# A nanobody against a Streptomycetaceae anti-anti-sigma factor

The starting design is a 115-residue nanobody that sits against a mostly helical face of its target, an anti-anti-sigma factor from Streptomycetaceae. All structures and changes in binding here are computed, not measured.

Target: MSTQHDAPGDPLAGELPRIVAPHGDLDADTLGPLRHALTEAADAGQVVVLDARGITFADSSFLNLLLSTHQRTDLRVAAVPPQLARLLRIVGVDQVLKVYTTAEEALTA

Starting nanobody: QLQLVESGGGLVQAGGSMRLSCAASRNIDNFEGGWHRQAPGKQRELVAIIVSEKISYADSVKGRFTISRDNTKNTVYLQMNSLKVEDTAVYYCAAVDPSRVERYWGQGTQVTVSS

Predicted complex (target, then binder):
Amino acid sequence: MSTQHDAPGDPLAGELPRIVAPHGDLDADTLGPLRHALTEAADAGQVVVLDARGITFADSSFLNLLLSTHQRTDLRVAAVPPQLARLLRIVGVDQVLKVYTTAEEALTA
Amino acid sequence: QLQLVESGGGLVQAGGSMRLSCAASRNIDNFEGGWHRQAPGKQRELVAIIVSEKISYADSVKGRFTISRDNTKNTVYLQMNSLKVEDTAVYYCAAVDPSRVERYWGQGTQVTVSS
Repeated sequence: MSTQHDAPGDPLAGELPRIVAPHGDLDADTLGPLRHALTEAADAGQVVVLDARGITFADSSFLNLLLSTHQRTDLRVAAVPPQLARLLRIVGVDQVLKVYTTAEEALTA
Repeated sequence: QLQLVESGGGLVQAGGSMRLSCAASRNIDNFEGGWHRQAPGKQRELVAIIVSEKISYADSVKGRFTISRDNTKNTVYLQMNSLKVEDTAVYYCAAVDPSRVERYWGQGTQVTVSS
């Protein structure tokens, strides 16, 4: 089947989830690209699937960004590595955010 | 190492207000703050968190409860308005050191809302 180009005016463009898959350590010094991507998706009113499998470390700056994004749009967090999952749990963020085992599950939610 | 002491709980009629305080034994500026509660026969659940400057609430308390902090007093607060009988629970203050992934709890304060 044909590949459909996402362009302004496409009636389905705003309904397609945006997948964001950051890698590495996420702290105040490295968070800029992710903040930019999430801000753009939120401005567009997009569903966002954050594929967290590549995140090796995260701090309060990252948690704050997730909570901010959650308050602005439909944020779905997927494939959270075990150490990050513990951080979310002890802070209580996992009770605020929508968390899924896999990105596929988050996409079809 | 870190001690948290809740105060301000007690008996209140439905529709009333109450303010809980959580005093920390030392500086907690770099900690994430929160309030949780545990009703009889239920698991402890999140009420509110403050992560740096971002605040989030459980859906059941949005618009009625307000979390805040005063770092000069090492204190986190929970203002509870329009209280309902279902808000009856032991309320626990929490502080999380995100760099060590360590959570500290207070001993809890009872809030009882009567109809």

Numbering is sequential along each chain and follows no antibody scheme. The binder's CDR2 lies along the target helix bearing Leu63, Asn64, Leu67, Ser68 and Gln71, and reaches target Val93 and Val96. CDR3 covers target Arg86, Leu87, Ile90 and Val91. CDR1 hydrogen-bonds to target Ser60, and the framework to target Gln95.

Each mutant is made from and compared with the template, the best design so far.

## CDR2 and CDR3 against the helices

Q: Does changing isoleucine 49 to lysine and lysine 54 to arginine, both in CDR2, compromise recognition of the target?

A: Yes, predicted recognition is severely compromised. In the template, Ile49 rests on target Val93, while Lys54 lies over target Leu67 and Ser68 and hydrogen-bonds to Gln71. The mutant has no reliable modelled position. A charge beside Val93 may be costly, but neither replacement is tested alone.

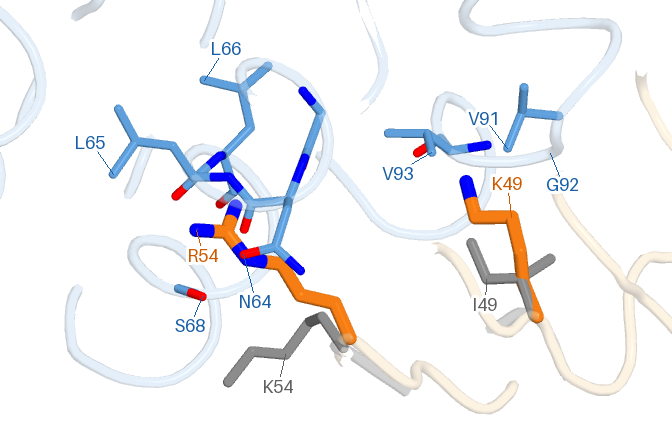
Isoleucine 49 to lysine and lysine 54 to arginine, overlaid on the template's pose, with old side chains gray, new ones orange and target residues, including Asn64, Ser68 and Val93, blue. In every panel, a dashed line is a polar contact in that particular model; the text counts only contacts that most of the models share.

Q: Does arginine 103 to isoleucine, in CDR3, improve binding?

A: No, predicted binding is worse. Arg103 leans on target Ile90 and hydrogen-bonds to the target backbone at Arg89 and Ile90. The mutant cannot be placed confidently, but an isoleucine side chain cannot make such bonds.

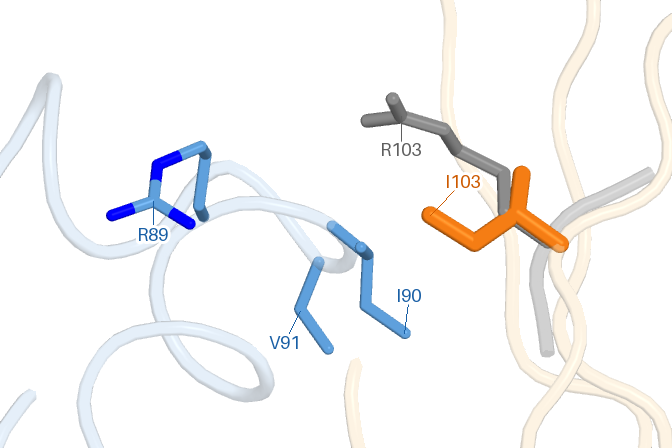
Arginine 103 to isoleucine, overlaid near target Arg89, Ile90 and Val91.

Q: Does valine 96 to threonine, in CDR3, reduce the binder's affinity?

A: Yes, expected affinity falls sharply. Binder Val96 nestles against target Ile90 and Val91. Threonine is similar in size, so its hydroxyl probably suits this greasy patch poorly, though no dependable structure confirms that.

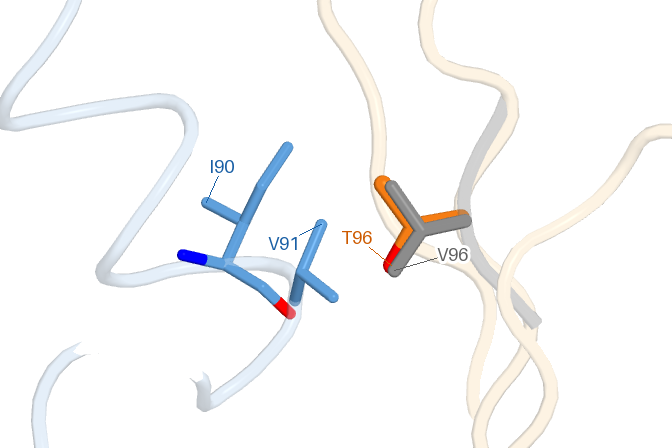
Valine 96 to threonine, overlaid near target Ile90 and Val91.

Q: Does valine 51 to tyrosine in CDR2, with proline 98 to glutamate in CDR3, compromise recognition?

A: Yes, modelled recognition suffers. Val51 fits among target Leu63, Asn64 and Leu67, while Pro98 only grazes target Ser60 and Leu87. Tyrosine may be too bulky, but the mutant's placement is uncertain and either replacement could be responsible.

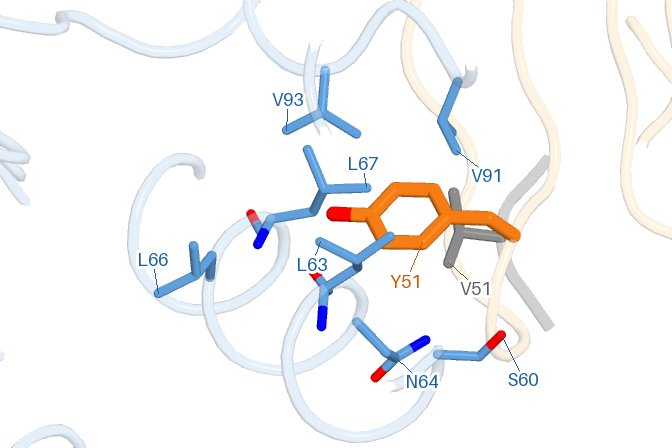
Valine 51 to tyrosine, overlaid near target Leu63, Asn64 and Leu67.

Q: Does valine 51 to methionine improve binding?

A: No, computed binding worsens, and no trustworthy pose emerges. Methionine is also hydrophobic, so the space beside target Leu63 and Leu67 seems to prefer valine's compact shape.

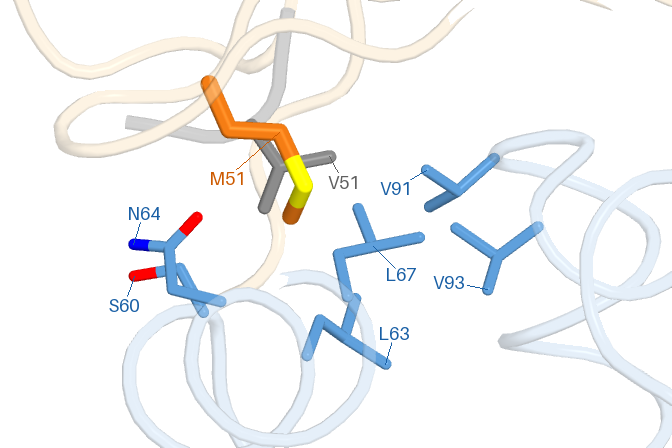
Valine 51 to methionine, near target Leu63, Asn64 and Leu67.

Q: Does isoleucine 49 to leucine, with valine 51 to tyrosine, reduce affinity?

A: Yes, predicted affinity drops steeply. Both replacements reshape side chains that meet hydrophobic target residues, Val93 for the first and Leu63 and Leu67 for the second. Poor fit is plausible, but the mutant's contacts are unresolved.

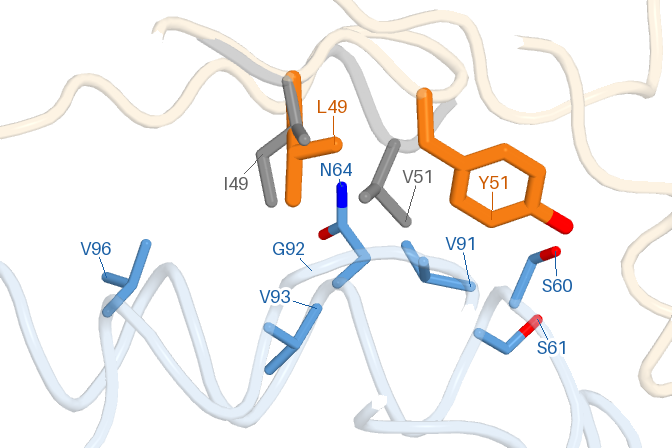
Isoleucine 49 to leucine and valine 51 to tyrosine, overlaid near target Asn64 and Val93.

Q: Does valine 96 to threonine, with valine 101 to tyrosine, both in CDR3, compromise recognition?

A: Yes, modelled recognition is far poorer. Val101 normally touches target Arg86, Leu87 and Ile90, and the mutant has no convincing pose. Threonine 96 is very costly alone and could account for the loss.

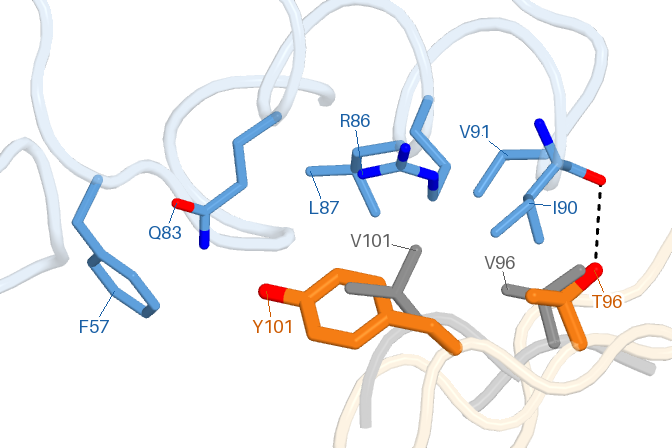
Valine 96 to threonine and valine 101 to tyrosine, near target Arg86, Leu87, Ile90 and Val91.

Q: Does arginine 103 to lysine improve binding?

A: No, binding is predicted to weaken. The pose is uncertain, but lysine keeps the positive charge, which suggests that the target backbone favors arginine's reach and forked set of hydrogen-bond donors.

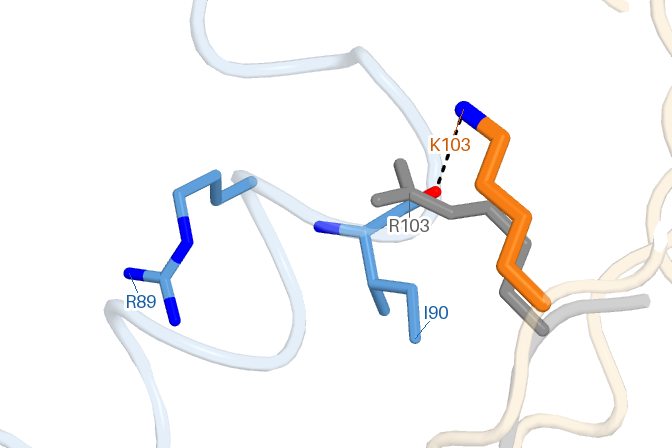
Arginine 103 to lysine, near target Arg89 and Ile90.

## The polar contacts and the rim

Q: Does glutamate 53 to lysine, in CDR2, reduce affinity?

A: No, expected affinity stays about level. Either side chain merely brushes target Asn64, which probably explains why reversing the charge matters little. The template is unchanged.

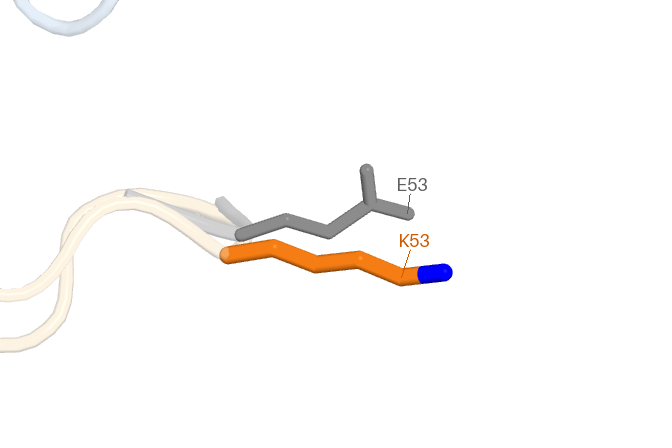
Glutamate 53 to lysine, with no target residue close enough to draw.

Q: Does glutamate 32 to glutamine, in CDR1, compromise recognition?

A: Yes, computed recognition declines. Glu32 hydrogen-bonds to target Ser60 and touches Val91. A neutral amide may be a weaker partner for that serine, although the mutant cannot be positioned reliably.

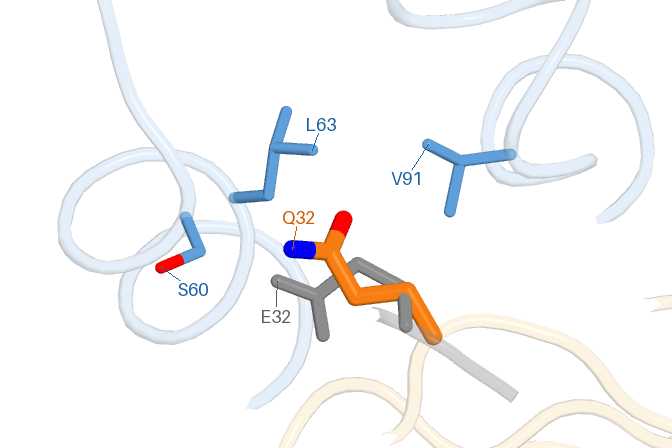
Glutamate 32 to glutamine, near target Ser60, Leu63 and Val91.

Q: Does glutamate 102 to arginine, with arginine 103 to leucine, both in CDR3, improve binding?

A: No, predicted binding is poorer, with no clear pose. Glu102 hardly reaches target Ile90, so losing the Arg103 hydrogen bonds is the likelier cause, though this pair cannot establish that.

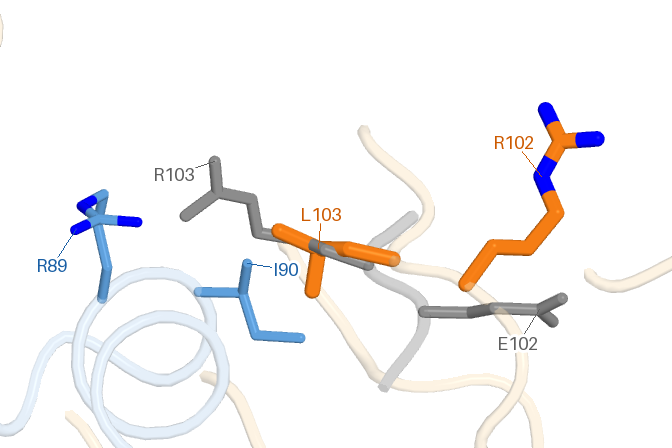
Glutamate 102 to arginine and arginine 103 to leucine, overlaid near target Arg89 and Ile90.

Q: Does lysine 54 to threonine reduce affinity?

A: No, it raises predicted affinity greatly, and this mutant becomes the template. Thr54 gives up lysine's contact with target Gln71, still touches Leu67 and Ser68, and forms side-chain and backbone hydrogen bonds with Asn64. Binder Ser52 also settles against Asn64, while binder Val51 loses its backbone bond there. A short, polar side chain apparently lets CDR2 fit this helix more snugly.

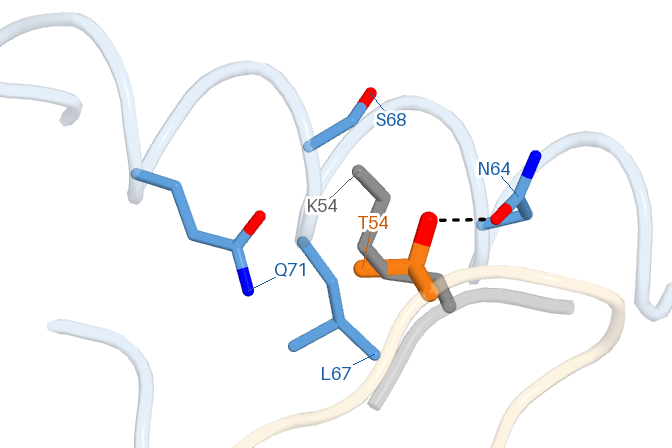
Lysine 54 to threonine, near target Asn64, Leu67, Ser68 and Gln71.

Q: Does arginine 103 to asparagine compromise recognition?

A: Yes, modelled recognition is weaker. Asn103 still touches target Ile90 but loses the hydrogen bonds to the target backbone, presumably because it is too short.

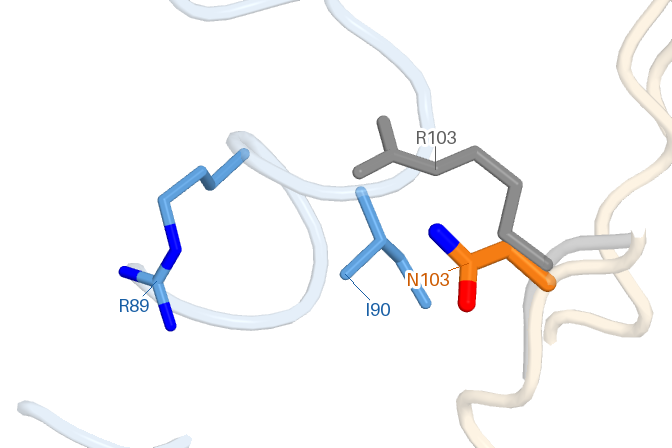
Arginine 103 to asparagine, near target Arg89 and Ile90.

Q: Does serine 56 to valine, in CDR2, improve binding?

A: No, computed binding is much worse. Val56 keeps serine's contact with target Val96 and adds Leu67, but binder Ile49 parts from target Val93. The extra bulk may prop the surfaces apart.

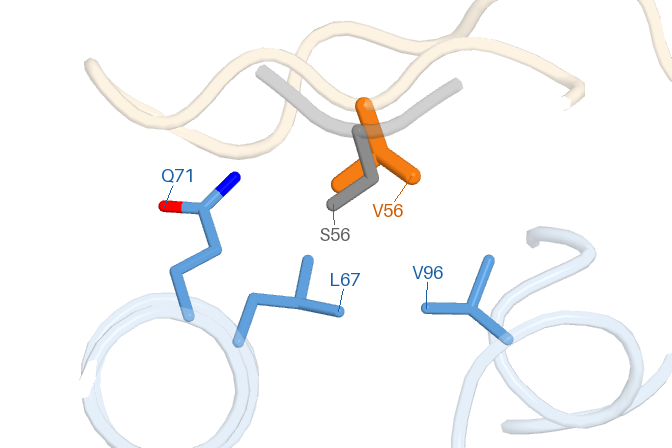
Serine 56 to valine, near target Leu67, Gln71 and Val96.

Q: Does glutamate 32 to aspartate reduce affinity?

A: No, expected affinity rises, and Asp32 joins Thr54 in the template. It keeps the hydrogen bond to target Ser60 and the contact with Val91, and binder Val51 now reaches Ser60 too. The shorter acid may let the binder sit closer.

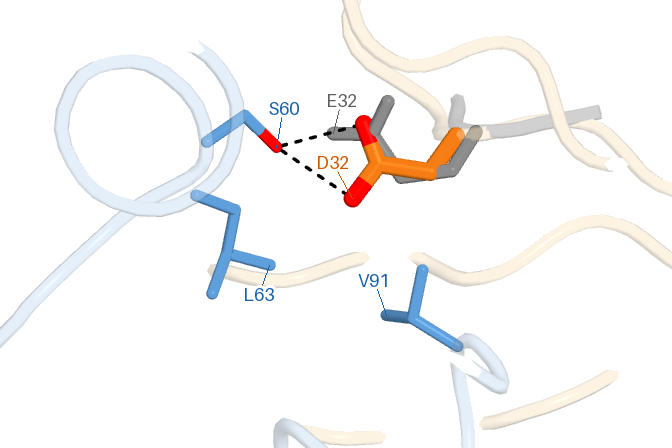
Glutamate 32 to aspartate, near target Ser60, Leu63 and Val91.

## Around target Ser60 and Leu87

Q: Does aspartate 32 to serine, with arginine 103 to tryptophan, compromise recognition?

A: Yes, predicted recognition deteriorates badly. The hydrogen bonds to target Ser60 and Ile90 disappear. Trp103 lies against target Arg86 and Ile90, and binder Pro98 gains target Asp59, Leu63 and Leu87, but binder Val101 lets go of Arg86 and Leu87. The new packing seems not to repay these losses, and the two replacements' shares are unknown.

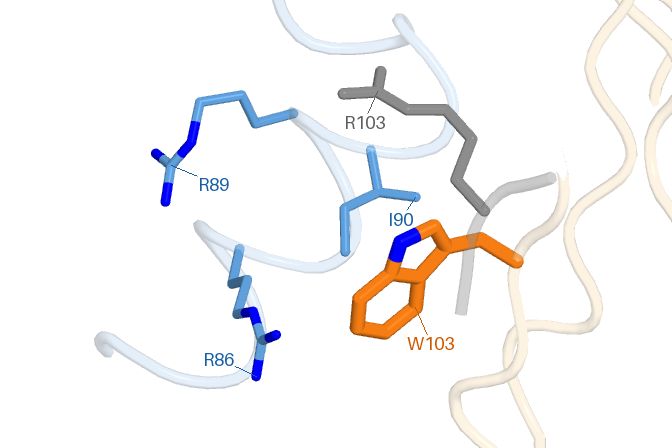
Arginine 103 to tryptophan, near target Arg86, Arg89 and Ile90.

Q: Does valine 101 to tyrosine alone improve binding?

A: No, it is predicted to be roughly neutral, so valine stays. Tyrosine keeps the backbone bond with target Arg86 and the contact with Leu87. It trades packing against target Arg86 and Ile90 for contact with Gln83 and a bond to the Ala58 backbone, apparently an even exchange.

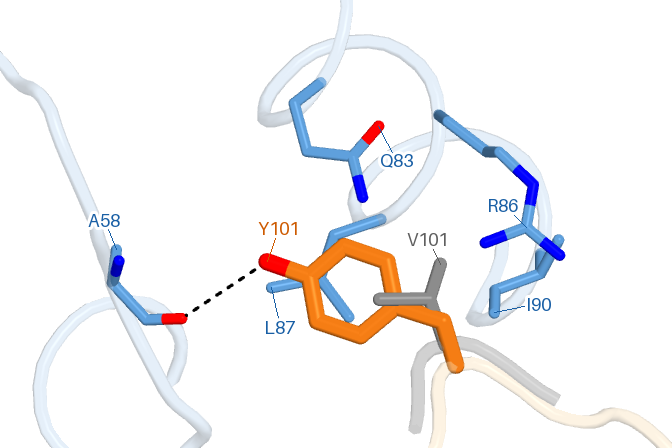
Valine 101 to tyrosine, near target Ala58, Gln83, Arg86 and Leu87.

Q: Does valine 51 to leucine, with threonine 54 to leucine, reduce affinity?

A: Yes, modelled affinity is far lower. Leu54 lacks threonine's hydrogen bonds to target Asn64, and both positions leave target Leu67, with Leu51 now touching target Val91. Binder Asp32 and Ser52 lose their contacts too, although binder Pro98 gains target Ser60. Together, the larger side chains probably unseat the binder.

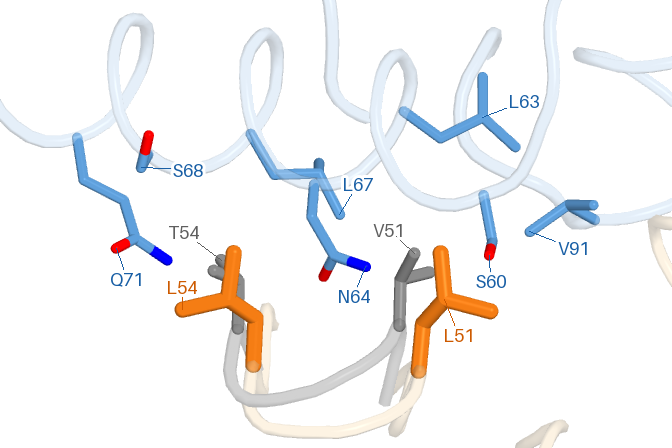
Valine 51 and threonine 54 to leucine, near target Leu63, Asn64 and Leu67.

Q: Does glutamate 53 to aspartate, with proline 98 to valine, compromise recognition?

A: No, predicted recognition improves, and both replacements are kept. Asp53, like glutamate, only skims target Asn64, whereas Val98 turns proline's glancing contact into packing against target Asp59 and Leu87. Binder Asp32, Val51 and Thr54 lose packing with target Val91, Ser60 and Ser68, respectively. The new packing may outweigh this, but neither replacement is tested alone.

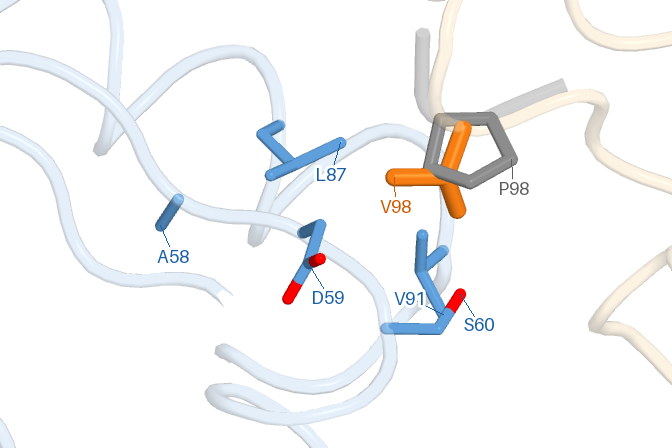
Proline 98 to valine, near target Asp59, Ser60 and Leu87.

## The whole interface

The best design carries Asp32, Asp53, Thr54 and Val98. It is predicted to bind far better than the start, with a confidently modelled interface.

Final nanobody: QLQLVESGGGLVQAGGSMRLSCAASRNIDNFDGGWHRQAPGKQRELVAIIVSDTISYADSVKGRFTISRDNTKNTVYLQMNSLKVEDTAVYYCAAVDVSRVERYWGQGTQVTVSS

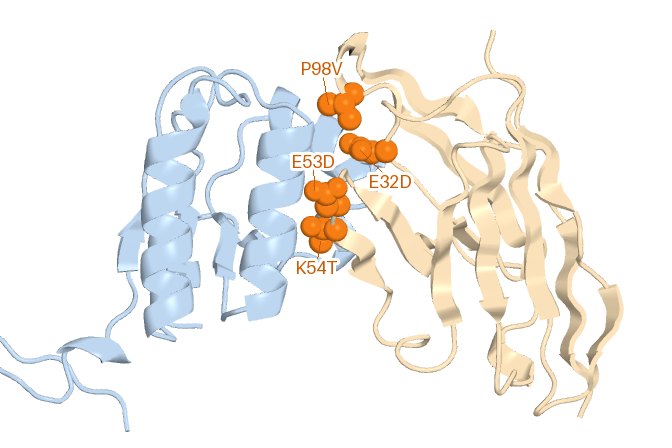
The final complex, with the target pale blue, the binder pale orange and side chains that differ from the start as orange spheres.

The predictions favor compact hydrophobic side chains on the target's helices: binder Ile49 on Val93, binder Val51 on Leu63 and Leu67, and binder Val96 on Ile90 and Val91. Binder Val98, favored alongside Asp53, extends that packing to target Asp59 and Leu87.

Around this core, they favor specific hydrogen-bond partners: a short acid at 32 for target Ser60, threonine at 54 for target Asn64, and arginine at 103 for the target's Ile90 backbone, despite the like charge of nearby Arg89. Position 53 tolerates either charge, and 101 accepts valine or tyrosine.

They disfavor extra bulk at binder positions 51 and 56, a hydroxyl at 96, loss of the charge at 32 and every replacement tried for Arg103.